Engineer: The target is antibiotic biosynthesis monooxygenase from an unclassified Caulobacter.
Target sequence: METRVAIQAAFAPLPGQEAQVETVLRRMVGFTRAEPGCRRYDLFRTEAGFLLHEVYDDQAALEAHRAAGYFADYRRDIVPLLAWPITVTALAPLDAAAGNAAVDGVFGG
Starting binder sequence: GVSLEELEEMIEEIIEELKEEVYEEQPGISPKEVEKEAELTKEFVKEGLEGELEEKSPEEMRDRVYNLSFKYFGPMFGLN

Predicted complex (target, then binder):
Amino acid sequence: METRVAIQAAFAPLPGQEAQVETVLRRMVGFTRAEPGCRRYDLFRTEAGFLLHEVYDDQAALEAHRAAGYFADYRRDIVPLLAWPITVTALAPLDAAAGNAAVDGVFGG
Amino acid sequence: GVSLEELEEMIEEIIEELKEEVYEEQPGISPKEVEKEAELTKEFVKEGLEGELEEKSPEEMRDRVYNLSFKYFGPMFGLN
């Protein structure tokens, strides 16, 4: 059984850029959830800005995500809107739900 | 003002410094991934700043290159 790959990405928009950062991230949600290797890609608002919780089947699925053309577009577009670099944290799942099918179906898309 | 060749040199110098810092902080990091991110960062920084060549002094441009390079390349510092 392959170990899932989980990461967290945090975004701190420059003042006045919050709406545009959200627009870029919502576009990424649409593209990324369509990837066959993406298991979770949830967007949250935080006090500092935004946070993505991402889960992929394995390292190869994460690499495929990062190789996509829209990934490069997102990095080009979003980084100038931020106060500092995207903060990426690798997560080692200790106890993670497989997902609620009814809830995931409602948020899918 | 700054020429395009001067911008490219500033980018190369600053990206090499950032790579050295990543290797010092994360000695087990994949060199292949660091080089891939470095090449993308150079492209993004050049595209982002080549419209500012006439209006920036060399010192101002070096500051812009550093800050933008760090913003693009910075996730490499947090990948371990």
């Amino acid at each position: 059984m392959e170990t899932r790959v989980a990461i967290q990405a945090a975004f701190a928009p420059l003042p006045g850029q919050e709406a545009q950062v959200e627009t870029v991230l919502r576009r990424m949600v649409g593209f990324t959830r369509a990837e066959p290797g993406c298991r979770r890609y949830d967007l949250f608002r935080t006090e500092a800005g935004f946070l993505l919780h991402e889960v992929y089947d394995d390292q190869a699925a994460l690499e495929a995500h990062r190789a996509a053309g829209y990934f490069a577009d997102y990095r080009r577009d979003i980084v100038p809107l931020l106060a500092w670099p995207i903060t990426v944290t690798a997560l080692a799942p200790l106890d993670a739900a497989a997902g609620n099918a009814a809830v995931d179906g409602v948020f899918g898309g | 003002g700054v020429s395009l060749e001067e911008l490219e040199e500033m980018i190369e110098e600053i990206i090499e410094e950032l790579k050295e810092e990543v290797y010092e902080e994360q000695p087990g990091i994949s060199p292949k991934e660091v080089e891939k991110e470095a090449e993308l960062t150079k492209e993004f920084v050049k595209e982002g700043l080549e419209g500012e060549l006439e209006e920036k002094s060399p010192e101002e441009m070096r500051d812009r290159v550093y800050n933008l390079s760090f913003k693009y390349f910075g996730p490499m510092f947090g990948l371990n």
Nobody has measured binding here; the structures and the effects described both come from a structure prediction model.

Engineer: Take the starting binder as the reference. What happens with a variant that combines F70L, K71F and Y72F, three neighbours on the binder's helix 3?

Analyst: This variant is predicted to diminish binding by a large margin, so the reference stays as it is. Before the changes, binder F70 packs against target P85. The K71 side chain hydrogen-bonds to the backbone of target V79 and L82, and Y72 covers target R76, V79 and P80 while its side chain hydrogen-bonds to the backbone of R76. Afterwards the model finds no arrangement it trusts, so no new contacts can be read. K71F and Y72F both remove polar groups that make hydrogen bonds, which probably hurts, but the three changes can't be separated here.

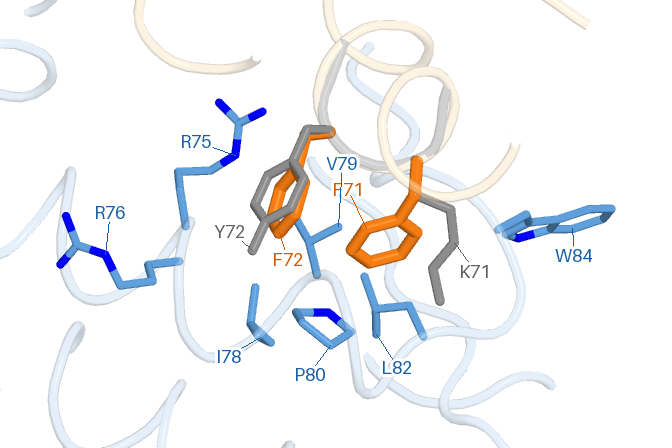
K71F and Y72F on the binder, with the old side chains in gray, the new ones in orange and target residues R75, R76, I78, V79, P80, L82 and W84 in blue, the variant laid onto the reference's pose. In every panel, a dashed line is a polar contact in that particular model; some don't hold up in repeat predictions, and the text doesn't count them.

Engineer: Next is T41D, a single change in the middle of the binder's helix 2. What does an acid do there?

Analyst: T41D is predicted to boost binding, and it becomes part of the reference. T41 has no lasting contact with the target, while D41 comes just within reach of target R75. A negative charge near a positive one is a plausible reason for the gain, though the contact is slight. There are losses elsewhere: binder E47 gives up its salt bridge with target R76, and the K71 side chain drops its hydrogen bond to the backbone of V79. Binder P75 now also rests on target P85.

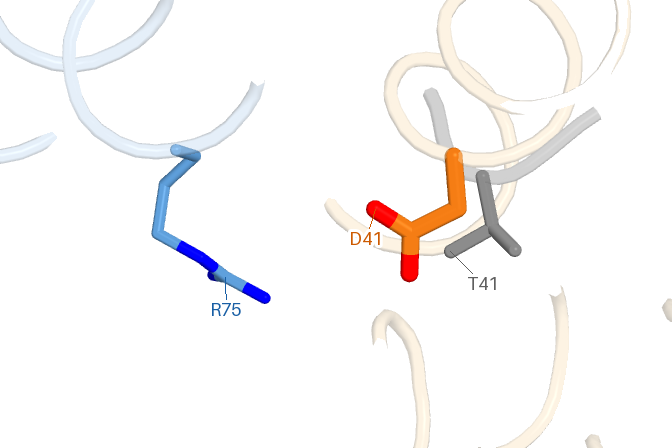
T41D on the binder, beside target residue R75.

Engineer: With D41 in place, what does K71P do on helix 3?

Analyst: A large drop: K71P is predicted to diminish binding severely, and the reference is unchanged. In the reference, the K71 side chain lies against target V79 and W84 and hydrogen-bonds to the backbone of L82. With P71 the model no longer commits to a binding pose. Proline has no long polar side chain to replace that hydrogen bond, and it also tends to disrupt helices. Either could be responsible.

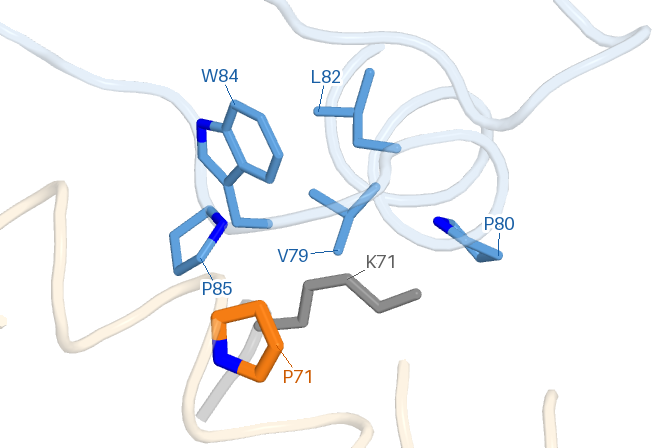
K71P on the binder, laid onto the reference's pose, with target residues V79, P80, L82, W84 and P85.

Engineer: L68 is also on helix 3, but it has no steady contact with the target. What does L68T do?

Analyst: It is predicted to diminish binding, again by a lot, so L68 stays. The contacts don't explain this. L68 touches nothing on the target in the reference, and the variant gives no dependable pose to compare. All that can be said is that a residue away from the interface can still matter to the prediction.

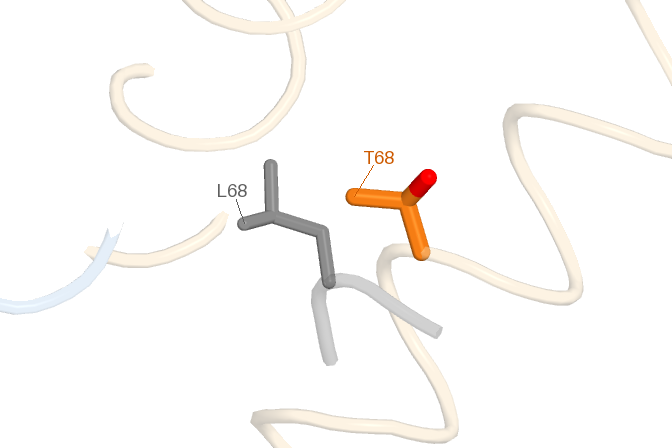
L68T on the binder, with no target residue close enough to be drawn.

Engineer: Now three changes together: E43K and G48Y on helix 2, and G78I in the loop after helix 3. How does that variant fare?

Analyst: Together they are predicted to boost binding, and all three carry forward. None of the original residues has a steady contact with the target. Y48 now packs against target P80, and I78 comes near target T87 and V88, while K43 still touches nothing. The likeliest reason is the added nonpolar surface from Y48 and I78, but the gain belongs to the set. Some contacts are traded: binder L68 now meets target P80, while F44 loses R75, K71 loses V79 and P75 loses I86.

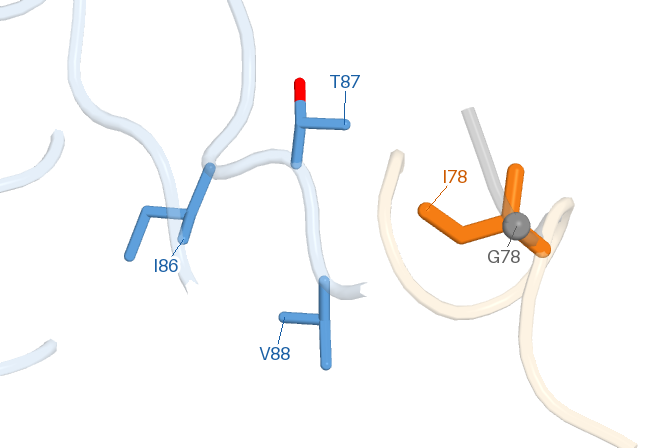
G78I on the binder, near target residues I86, T87 and V88.

Engineer: On this updated reference, E37 on helix 2 forms a salt bridge with target R75. What if E37Q removes the charge?

Analyst: Binding is predicted to stay about the same, so the reference keeps E37. The salt bridge disappears, and Q37 only grazes target R75. Since glutamine is close to glutamate in size but neutral, the result suggests that this charge pair adds little to predicted binding in this design.

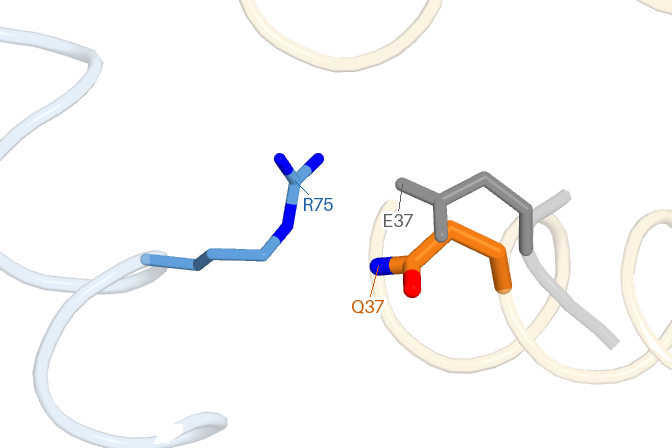
E37Q on the binder, beside target residue R75.

Engineer: What about F44Y on helix 2, combined with F70Y and G74L on helix 3?

Analyst: Binding is predicted to diminish, and the fall is large. None of the three changes is kept. In the reference, F44 sits on target A72 and R76, F70 covers target P85, and G74 comes only marginally close to P85. The variant has no pose firm enough to show what replaces these contacts. Two tyrosines add polar groups where phenylalanines made nonpolar contacts, and leucine adds bulk at G74. Any of these could be at fault.

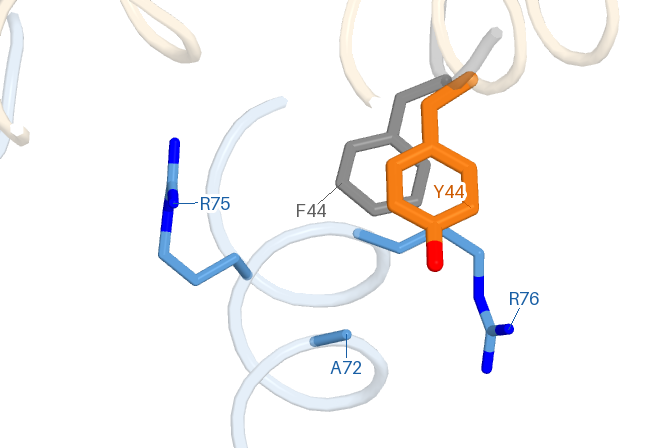
F44Y on the binder, with target residues A72, R75 and R76.

Engineer: F44Y comes up again, this time with E37D on the same helix and P75N near the end of helix 3. What is the outcome?

Analyst: Again, a large loss: this variant is predicted to diminish binding strongly, and the reference holds. Here the pose can be read. D37 keeps the salt bridge with target R75. Y44 still packs against target R76 but no longer against A72. N75 stays at the edge of target P85 and I86, and comes near R75 as well. Binder Y72 even picks up contact with R75. The lost A72 contact may contribute, but these modest shifts don't account for so large a fall.

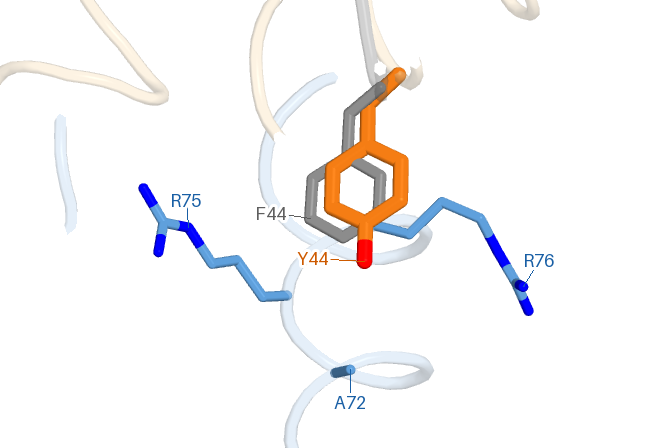
F44Y on the binder, in the variant that also carries E37D and P75N, with target residues A72, R75 and R76.

Engineer: Y48 arrived with two other changes. What does Y48F show about it?

Analyst: Almost no difference: predicted binding is about the same, and the reference keeps Y48. Both tyrosine and phenylalanine pack against target P80. That suggests the aromatic ring does the work at this position and the hydroxyl is not needed.

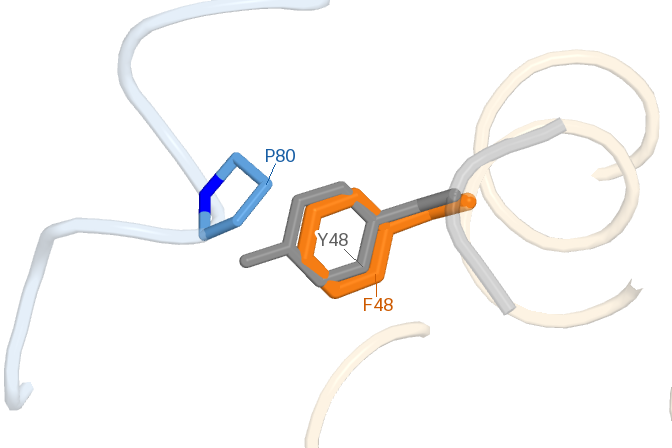
Y48F on the binder, against target residue P80.

Engineer: And F44L by itself, on helix 2?

Analyst: F44L is predicted to diminish binding, a plain drop rather than a drastic one, so F44 remains. L44 still packs against target R76 but loses target A72. Leucine is nonpolar but lacks the flat aromatic ring, so it probably covers less of this patch. With a single change, the effect can be assigned to position 44.

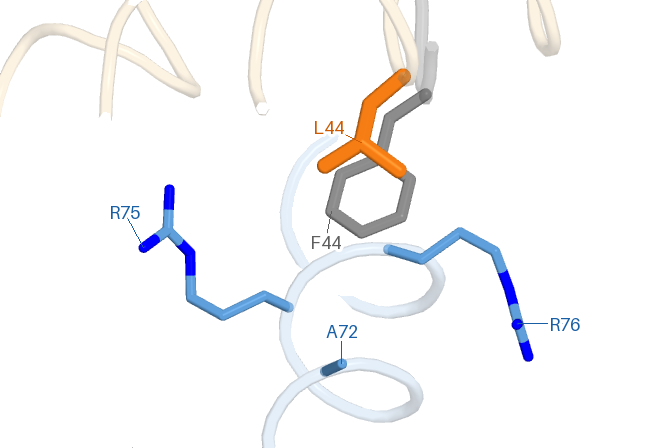
F44L on the binder, with target residues A72, R75 and R76.

Engineer: The next variant joins E37K and F44V on helix 2 with I78M in the loop. What does it do?

Analyst: It is predicted to diminish binding by a wide margin, and nothing carries forward. In the reference, E37 pairs with target R75, F44 covers A72 and R76, and I78 lies close to T87 and V88. No trustworthy pose emerges for the variant. E37K puts a positive charge where the partner is a positively charged arginine, a likely source of repulsion, but F44V also shrinks an important side chain. The blame can't be divided.

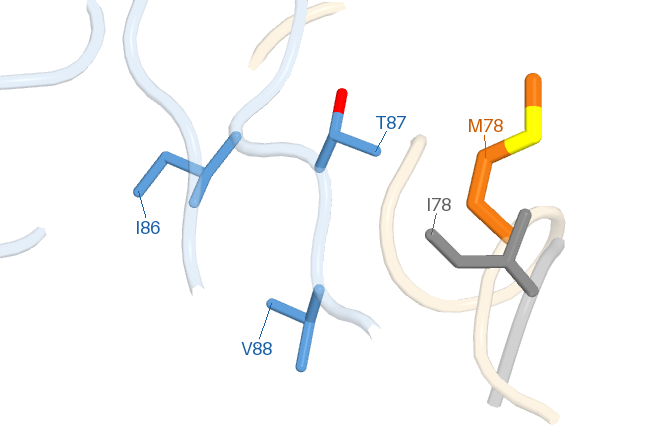
I78M on the binder, laid onto the reference's pose, with target residues I86, T87 and V88.

Engineer: Y72 on helix 3 makes several contacts. What does Y72M do alone?

Analyst: The change is predicted to diminish binding greatly, so Y72 stays. In the reference, its side chain hydrogen-bonds to the backbone of target R76, its own backbone hydrogen-bonds to R75, and it packs on R76, V79 and P80. M72 keeps only the contact with V79. Methionine is nonpolar, so it can't replace the tyrosine's side-chain hydrogen bond. Binder K71 gains contact with target V79 and P85, and P75 with I86, but this doesn't make up the loss.

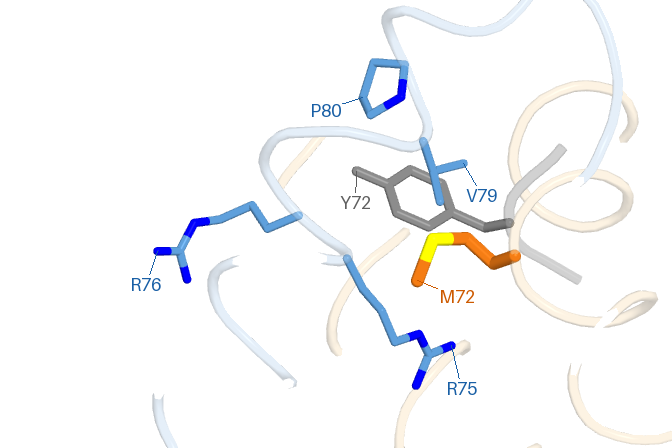
Y72M on the binder, with target residues R75, R76, V79 and P80.

Engineer: What if L68T is tried again, now that the reference carries D41, K43, Y48 and I78?

Analyst: This time L68T is predicted to boost binding, and T68 joins the reference. L68 packs against target P80 before the change, while T68 has no steady contact. The gain therefore doesn't come from position 68 touching the target. The whole pose shifts: the K71 side chain regains its hydrogen bond to the backbone of V79 and packs there again, and binder E33 now lies against target E63. The backbone hydrogen bond from Y72 to R75 is lost. The same change was harmful on the earlier reference, so its effect depends on the surrounding design.

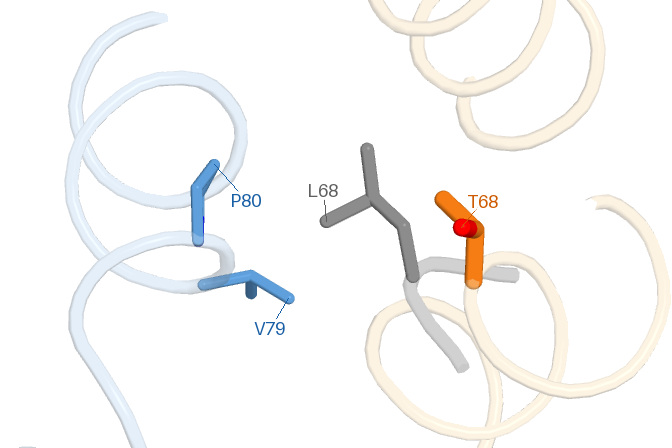
L68T on the binder, near target residues V79 and P80.

Engineer: K71 again, with K71I. Can a nonpolar side chain do its job?

Analyst: K71I is predicted to diminish binding by a large amount, and the lysine is retained. In the reference, the K71 side chain hydrogen-bonds to the backbone of target V79 and L82, and also packs on V79. The variant yields no pose worth reading. Isoleucine can offer nonpolar contact but no hydrogen bond, which is probably what costs it.

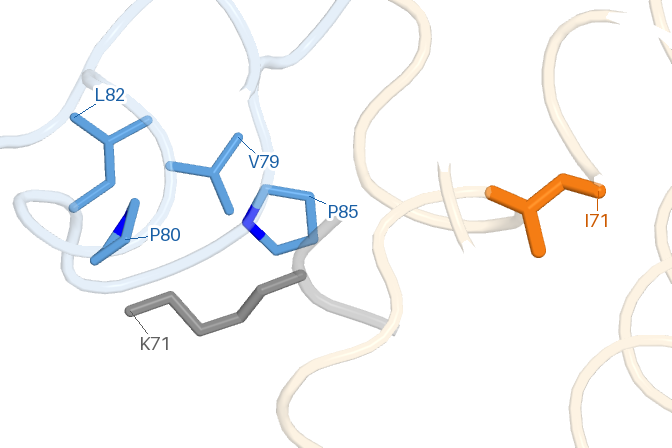
K71I on the binder, laid onto the reference's pose, with target residues V79, P80, L82 and P85.

Engineer: P75, near the end of helix 3, now packs on target R75. What about P75Y?

Analyst: It is predicted to diminish binding, and severely, so P75 is kept. The model loses confidence in how the binder sits, leaving no replacement contacts to examine. Tyrosine is much larger than proline, so crowding is a possible reason, though the contacts alone can't confirm it.

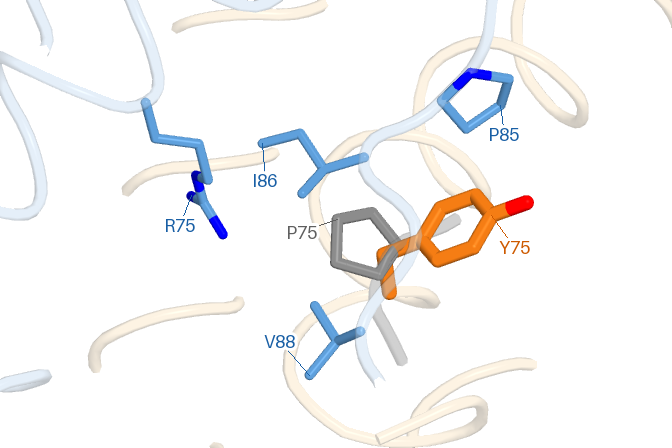
P75Y on the binder, with target residues R75, P85, I86 and V88.

Engineer: Next, E33D and Y48Q on helix 2 together with M76H on helix 3?

Analyst: Together these are predicted to diminish binding, a clear drop but not among the largest. The reference doesn't change. E33 sits against target E63 despite their like charges, whereas the shorter D33 only skims target R66. Q48 still packs on P80, and neither M76 nor H76 has a steady target contact. The pose moves, and K71 loses its contacts with V79 while Y72 loses P80. Binder L79 gains contact with R66, and Y72 regains its backbone hydrogen bond to R75. The lost K71 and Y72 contacts fit the drop, but no one change can be singled out.

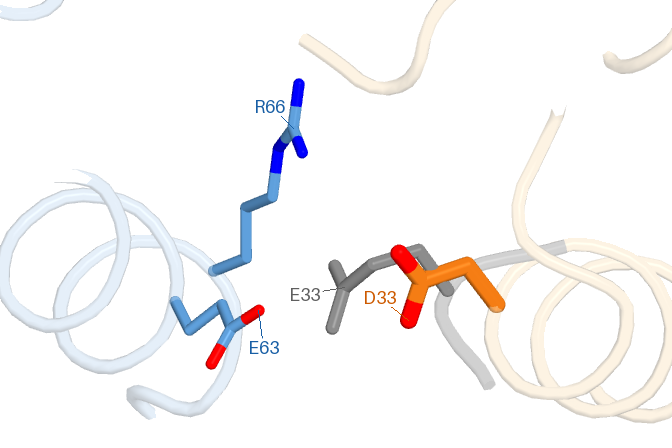
E33D on the binder, with target residues E63 and R66.

Engineer: What does F70Q do alone on helix 3?

Analyst: A large penalty: F70Q is predicted to diminish binding heavily, and F70 stays. The phenylalanine packs on target P85, and with glutamine the pose is no longer reliable. Swapping a nonpolar aromatic ring for a polar chain probably weakens that contact.

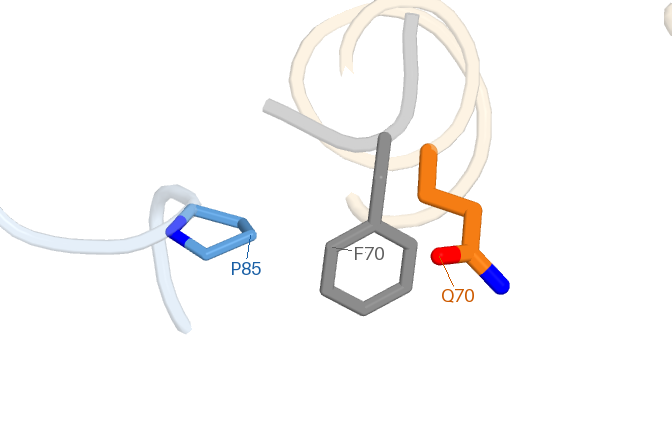
F70Q on the binder, beside target residue P85.

Engineer: And F44M on helix 2, with P75R on helix 3 and F77W in the loop after it?

Analyst: The combination is predicted to diminish binding by a large amount, so none of it is adopted. In the reference, F44 covers target A72 and R76, P75 packs on R75, and F77 comes just close to V88. The variant has no settled pose. P75R sets a positive charge beside target R75, which may repel it, but the other two changes could matter as much.

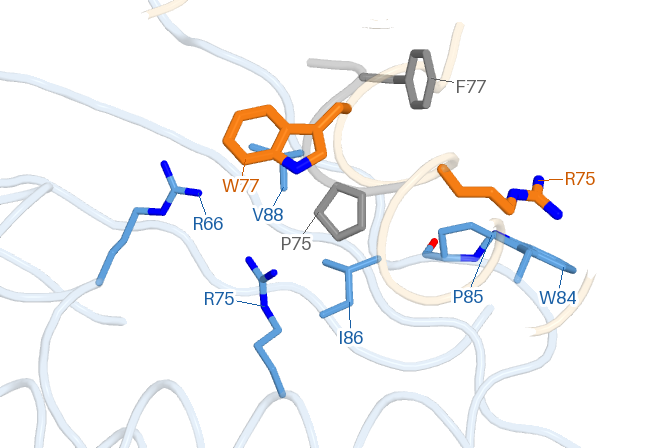
P75R and F77W on the binder, laid onto the reference's pose, with target residues R66, R75, W84, P85, I86 and V88.

Engineer: Which design is the best overall, then?

Analyst: It is the reference as it now stands, the start plus T41D, E43K, G48Y, L68T and G78I. Its predicted binding is far better than the start's, and its modelled interface is confident.
Final binder sequence: GVSLEELEEMIEEIIEELKEEVYEEQPGISPKEVEKEAELDKKFVKEYLEGELEEKSPEEMRDRVYNTSFKYFGPMFILN

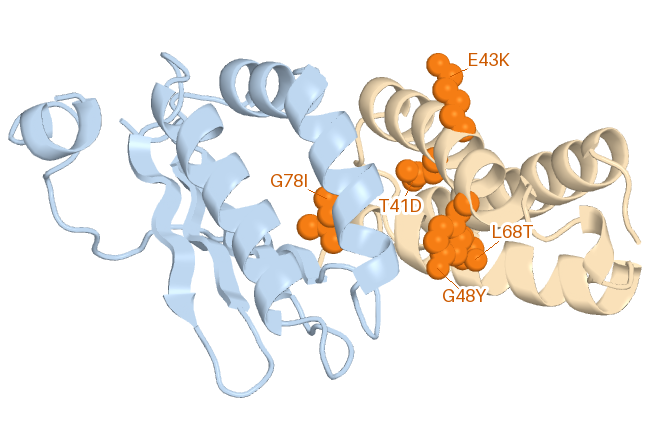
The whole final complex, with the target in pale blue, the binder in pale orange and the side chains that differ from the start as orange spheres.

Engineer: What does this target want from a binder?

Analyst: The predictions favor keeping three helix 3 residues as they are. Position 71 needs a lysine that can reach the backbone of target V79 and L82, since proline and isoleucine each fail alone. Position 70 wants a nonpolar aromatic against P85, and glutamine is a poor substitute. Position 72 wants tyrosine, for its contacts with R76, V79 and P80; methionine loses most of them.

On helix 2, phenylalanine is favored at 44, over A72 and R76. Leucine is worse alone, and tyrosine, valine and methionine appear only in losing combinations. Position 48 suits an aromatic ring against P80, tyrosine or phenylalanine alike. An acid at 41, near R75, is favored, while the charge at 37 seems dispensable, though lysine there is a risk tested only in a mixed variant.

Proline is the safest choice at 75: tyrosine fails alone, and asparagine and arginine fail in company. In the loop, I78 packs on V88 and A90 in the final model, but its share of the gain was never isolated. Its neighbour L79 packs on T87 and T89 and pairs backbone to backbone with V88 and A90, though no variant tests it.

Avoid trading K71's polar reach for nonpolar bulk, or F70's ring for a polar chain. Finally, retest changes as the design evolves, because L68T reverses its predicted effect once the surroundings change.